Researcher: The target is an amino acid ABC transporter substrate-binding protein from Deinococcus: MGLGLRLVKMPSDELFAALNDDKIDIAMNNYAMTSTREKSIDFTSAYACSGVSIVSRVPNFNKNTDLAGKTIGASKGSIMLTYIEKLPFEKTVKVYDTNMALIQAASAGQVDATYAWTSMQSGLKKVLPIPLYWSPELWSSPAGMAVAGGNNSLKQSLNIYLARYLRTNDAVQLMKKYYGKDLRCGN

The starting design is a 66-residue minibinder: MTKEELRKAFAKLRRFQRRKEKDFAENFAKELEENGFIIKGIAVVVDDDDDDDITFVIKIEKKGDN

The two are predicted to dock like this:
Amino acid sequence: MGLGLRLVKMPSDELFAALNDDKIDIAMNNYAMTSTREKSIDFTSAYACSGVSIVSRVPNFNKNTDLAGKTIGASKGSIMLTYIEKLPFEKTVKVYDTNMALIQAASAGQVDATYAWTSMQSGLKKVLPIPLYWSPELWSSPAGMAVAGGNNSLKQSLNIYLARYLRTNDAVQLMKKYYGKDLRCGN
Amino acid sequence: MTKEELRKAFAKLRRFQRRKEKDFAENFAKELEENGFIIKGIAVVVDDDDDDDITFVIKIEKKGDN
Repeated sequence: MGLGLRLVKMPSDELFAALNDDKIDIAMNNYAMTSTREKSIDFTSAYACSGVSIVSRVPNFNKNTDLAGKTIGASKGSIMLTYIEKLPFEKTVKVYDTNMALIQAASAGQVDATYAWTSMQSGLKKVLPIPLYWSPELWSSPAGMAVAGGNNSLKQSLNIYLARYLRTNDAVQLMKKYYGKDLRCGN
Repeated sequence: MTKEELRKAFAKLRRFQRRKEKDFAENFAKELEENGFIIKGIAVVVDDDDDDDITFVIKIEKKGDN
């Protein structure tokens, strides 16, 4: 069996080059299926699905239209900011430099609400001293593993083993441990 | 909530997320090993500019394919 786990920081461009240069074979990333990364990399089928929830200090915001006329916070350059800006109703959008500043603003009531991935709910509940209300999921998004572009043989093999893994009790228990619920797509 | 309390909360959240990725990747690696793959290496990669961009990487060698 292989090597111990290491923590490494690097630009994501170097990661994709490492996949395409056969220096690594599989990359598992919560956000791997978004935007330009898909243009040079292939993805497996999803290992998890997570939606987006409205996050606020009050239990009043359960759907997008509940925020009409309200102040909504978002992090600069985030996919959530893009999503919020496209909402088809009047609102005020406040942009924050970091997720930390955004959560502080939401906790302090400086915005009426923000949007966050539901998969973050369990972790945030464990670390924040003030509880926040999380709406039901508004929609769901799949997350897959990345492989080198054009490596269809590995991609297909991984899809088979991933489907097998997702039927195991171990997979479900890990999801419950870290997310507080089963996040398998189609559940 | 003070700035220091928030900084500590986010540091704890990042460690929680990294442990999560580690556990999921190790569990999936076990499935691969049971099906003839050799796991050559495992690492957690964080983007320099995006703390939410956490990637878990695996290097494999299929058993018996040397």

How does it sit?

Modeller: All structures and outcomes here are computed, and none is measured. The binder's helix lies against target helices, with its F10 on target M100 and I103 and its F28 on target L158, L162 and Y165. Its first strand pairs with the target backbone from R6 to M10, its second from D25 to M28.

Researcher: With that as the baseline, what does L13R/V45W do to the binder?

Modeller: Binder L13 rests on target G123, L124 and V127, and V45 on target M10. Predicted binding is weaker. The tryptophan reaches further, to target E14, L15 and A18, but the arginine keeps only V127. Lost nonpolar packing may outweigh the gain.

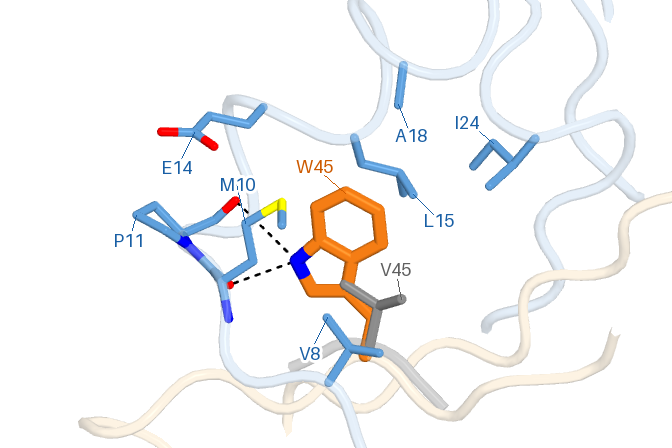
V45W near target M10, E14, L15 and A18, with the old side chain gray, the new orange and the target blue. Dashes in these pictures mark polar contacts in a single prediction; the text counts only contacts that most of the models share.

Researcher: And L6M/D48A?

Modeller: Binder L6 touches target M100 and Q104, while D48 lies on target M10 and P11. The modelled interface improves, making this candidate the baseline. The flexible methionine adds target I103 and L128, and the alanine gains a backbone hydrogen bond with M10. Either could be responsible.

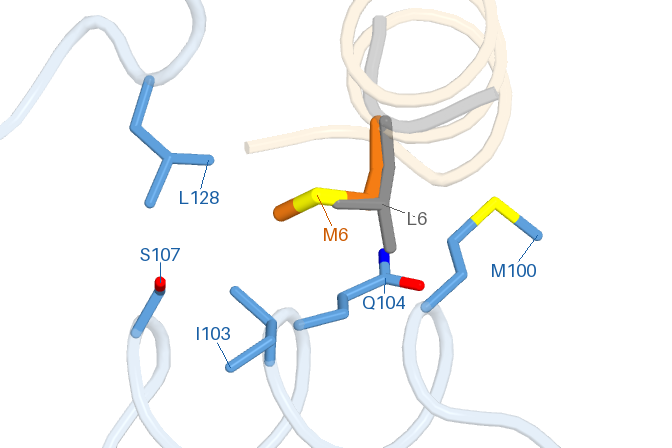
L6M among target M100, I103, Q104 and L128.

Researcher: What about K20M/F24L/N35K?

Modeller: Binder K20 hydrogen-bonds to target Y179, and N35 to target R164. F24 nestles among target L174, M175, Y178 and Y179. The modelled interface deteriorates. Both hydrogen bonds vanish and the leucine touches only Y178, so polar and packing losses may combine.

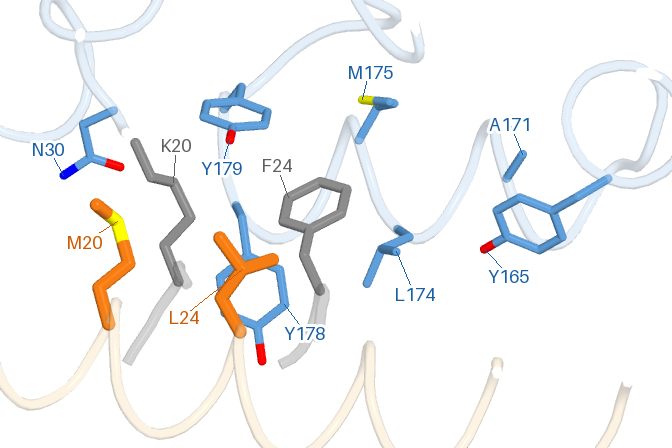
F24L and K20M beside target L174, Y178 and Y179.

Researcher: How does L13N/R18Q/E31D fare?

Modeller: Binder L13 covers target M120, G123, L124 and V127, R18 grazes target L7, and E31 meets target Y165. Predicted binding is essentially unchanged, so the baseline stays. The asparagine keeps only V127 and the glutamine has no steady partner, but the aspartate hydrogen-bonds to target Y161, perhaps compensating.

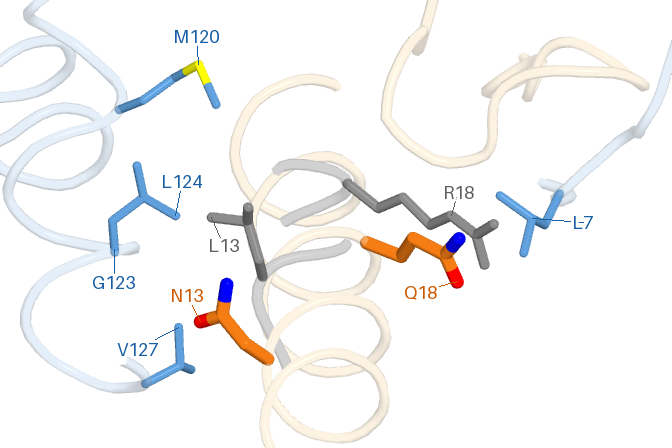
L13N and R18Q with target L7, L124 and V127.

Researcher: What happens with A43G/I60L?

Modeller: Binder A43 touches target R6. I60 contacts target D25 and L154, with a backbone hydrogen bond to D25. The modelled interface holds level. The glycine hardly reaches R6 and the leucine loses L154, but the backbone bond survives and probably matters more.

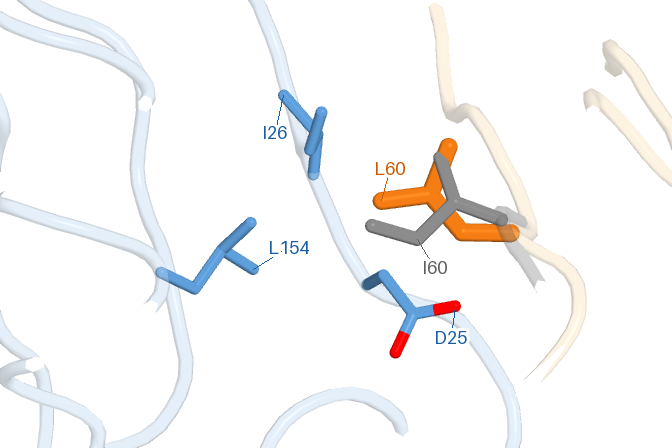
I60L near target D25, I26 and L154.

Researcher: And F16W/R18Y/I58P?

Modeller: Binder F16 sits on target G123, K126 and Y178, R18 brushes target L7, and I58 pairs backbones with target D25 and I26. Predicted binding is much weaker. The binder shifts, that pairing disappears, and the tryptophan loses Y178, though the tyrosine settles on L7. Proline has no backbone NH to donate, making it the likeliest cause.

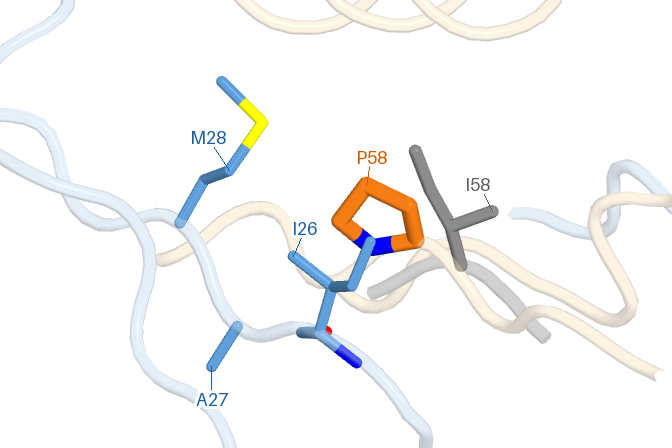
I58P beside target I26, A27 and M28.

Researcher: What does L13H/F24L/F56A give?

Modeller: Binder L13 spans the target patch around L124, F24 lies between target L174 and Y179, and F56 pairs backbones with target M28. The modelled interface improves greatly, and this becomes the baseline. The histidine keeps just L124, the leucine just L174, and the alanine retains the pairing. Binder I54 gains a backbone hydrogen bond to target N29. Less bulk may let the strand seat better, but the contacts hardly explain so large a gain. F24L also appears in an earlier, poorer candidate, so no single replacement earns the credit.

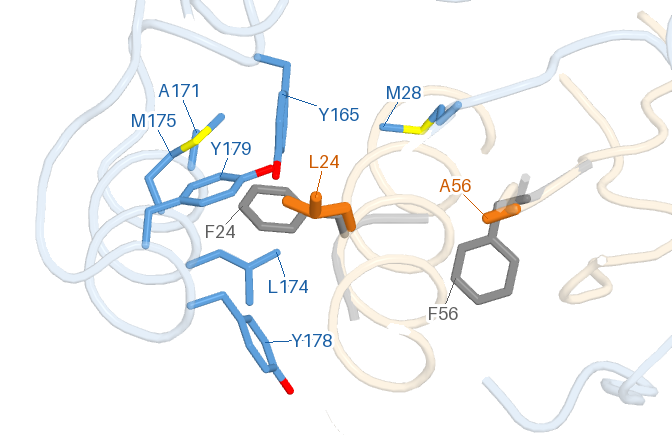
F24L and F56A with target M28, L174 and Y178.

Researcher: How about F16M/R18F/V44Y?

Modeller: Binder F16 touches target G123 and Y178. R18 and V44 both contact target L7, and V44 pairs with the target strand. Binding is predicted to be weaker. The pairing persists and both new rings reach target L5, but the tyrosine leaves L7 and the methionine trades Y178 for K126. Those losses may be the cost.

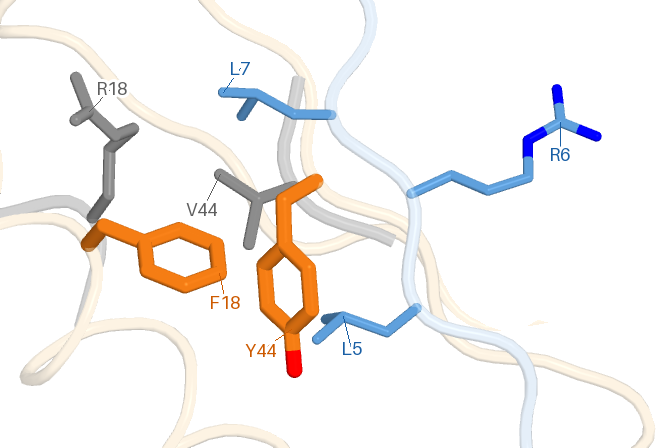
V44Y and R18F along target L5, R6 and L7.

Researcher: And E21Y/V44I?

Modeller: Binder E21 rests on target N30, and V44 on target L7. There is no real change in predicted binding. The tyrosine adds target M28 without evident benefit. Isoleucine, branched like valine and well suited to strands, preserves both the L7 contact and the pairing.

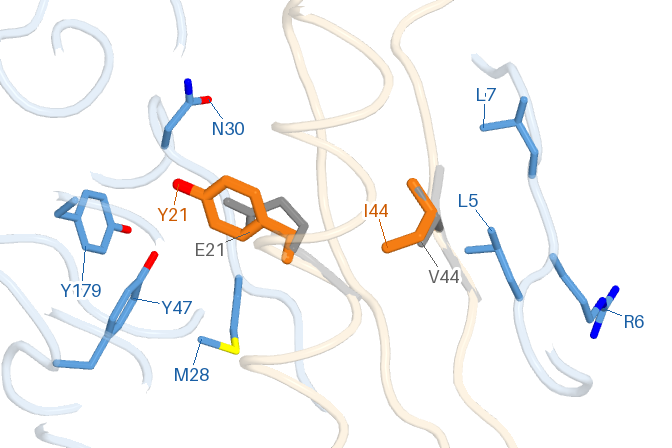
V44I and E21Y near target L7, M28 and N30.

Researcher: What comes of M6V/N27S/I39V?

Modeller: Binder M6 contacts target M100, I103, Q104 and L128. N27 hydrogen-bonds to target Y165 and touches L174, while I39 has no steady partner. The modelled interface is about as good as before. Binder V6 loses I103 and L128, S27 loses L174 but keeps the hydrogen bond, and V39 picks up target L3. The longer reach of methionine seems dispensable here.

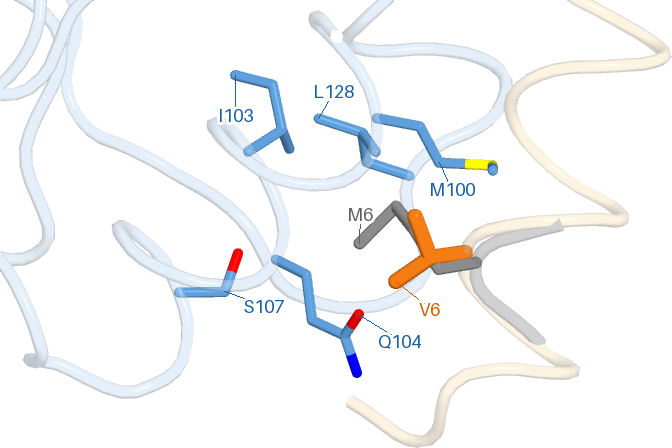
M6V facing target M100, I103, Q104 and L128.

Researcher: What about N27D/E33M/K62R?

Modeller: Binder N27 bonds to target Y165, E33 has no lasting contact, and K62 skims target S157. Predicted binding stays about the same. The aspartate keeps the hydrogen bond, apparently tolerating the like charge of target D170, and the other replacements only graze the target.

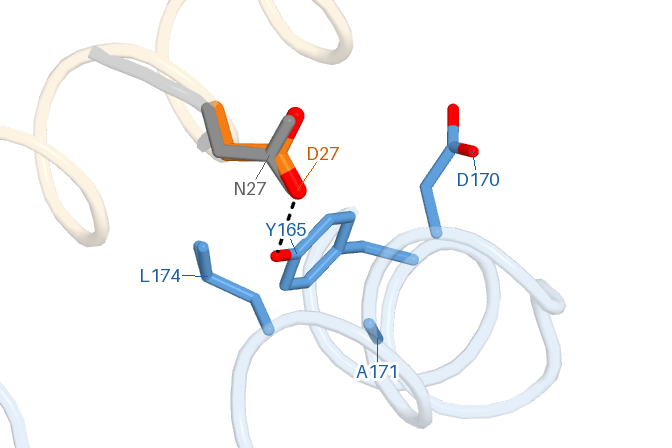
N27D near target Y165, D170 and L174.

Researcher: And F28M/D47I/D53L?

Modeller: Binder F28 fits among target M145, L158, L162 and Y165. D47 hydrogen-bonds to target S12, and D53 to target N29. The modelled interface deteriorates sharply. The methionine touches only target M28 and M145, and neither of the other new side chains can hydrogen-bond. An underfilled pocket and lost polar anchors could both contribute.

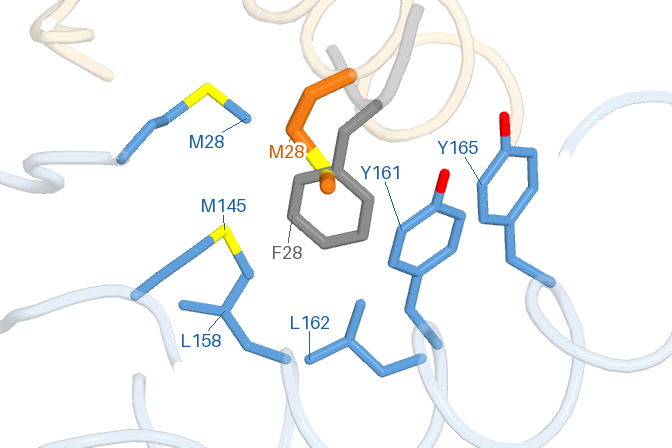
F28M among target M28, M145, L158, L162 and Y165.

Researcher: How does T2S/F10A/F28L compare?

Modeller: Binder T2 brushes target Q104, F10 covers target N99, M100, I103 and L124, and F28 fills the pocket by target L162. Predicted binding is far weaker. The serine loses touch, the alanine scarcely reaches the target, and the leucine retains only M145. Removing both rings probably hollows out the helix's nonpolar contact, though their shares cannot be separated.

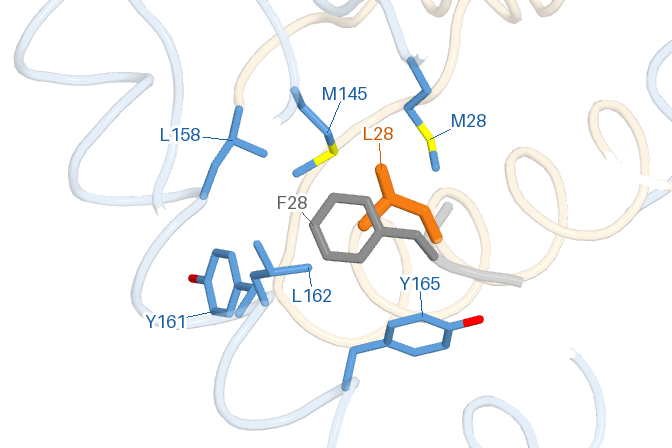
F28L facing target M145, L158, L162 and Y165.

Researcher: What does I58Y/I60R do?

Modeller: Both binder isoleucines touch target I26 and make backbone hydrogen bonds to target D25. The modelled interface suffers a large deterioration. The binder moves, those bonds break, and both new side chains end up by target L5. They may be too bulky for the original strand pairing.

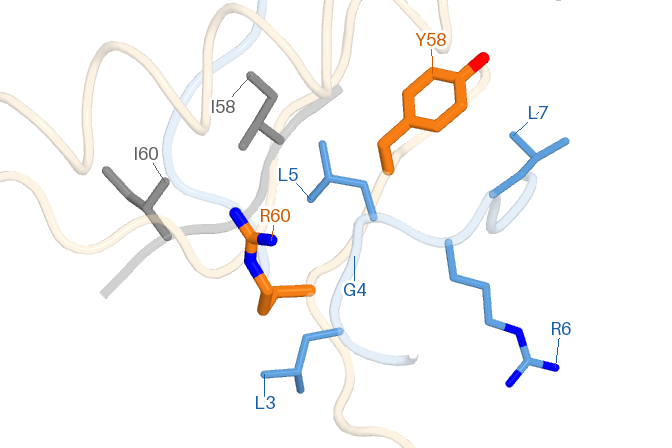
I58Y and I60R near target L5 and L7, with the old binder laid onto the new pose.

Researcher: And K20E/D23Q?

Modeller: Binder K20 hydrogen-bonds to target Y179, and D23 to target Y178. Predicted binding weakens greatly. Both bonds go, and the glutamate's new salt bridge with target K126 does not make up for it. The original polar pair probably holds the helix against these tyrosines.

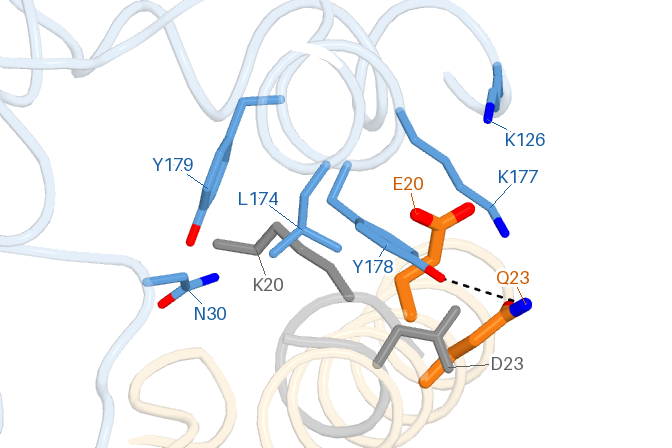
K20E and D23Q beside target K126, Y178 and Y179.

Researcher: Which design is best overall?

Modeller: The one carrying L6M/D48A and L13H/F24L/F56A, with a confidently modelled interface and far stronger predicted binding than the start: MTKEEMRKAFAKHRRFQRRKEKDLAENFAKELEENGFIIKGIAVVVDADDDDDITAVIKIEKKGDN

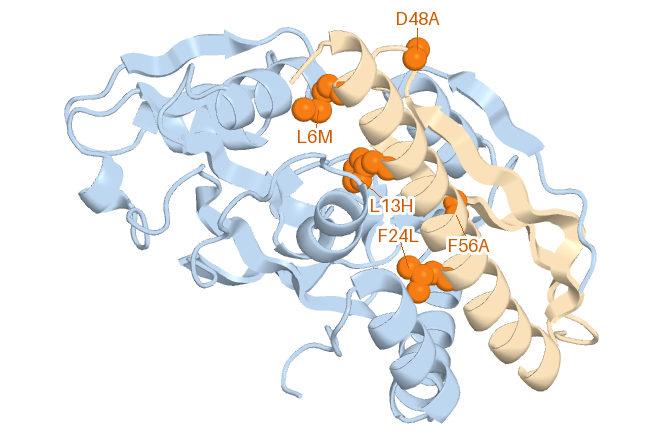
The final complex, target pale blue and binder pale orange, with side chains that differ from the start as orange spheres.

Researcher: So what does this target want from a binder?

Modeller: The predictions favor intact backbone pairing along both binder strands, with compact nonpolar side chains at 44, 58 and 60 and alanine at 48 and 56. On the helix, they favor phenylalanine at 10 and 28 for the target's nonpolar patches, and at 16 against target Y178, with histidine at 13 and leucine at 24. They also favor hydrogen-bonding partners: binder K20 and D23 for target Y179 and Y178, and binder D47 and D53 for target S12 and N29. Binder positions 6 and 27 look more forgiving.

Since replacements come in groups, these preferences are inferences. The predictions argue against proline or bulky side chains at binder 58, shrinking the rings at 10 and 28, and giving up those hydrogen bonds.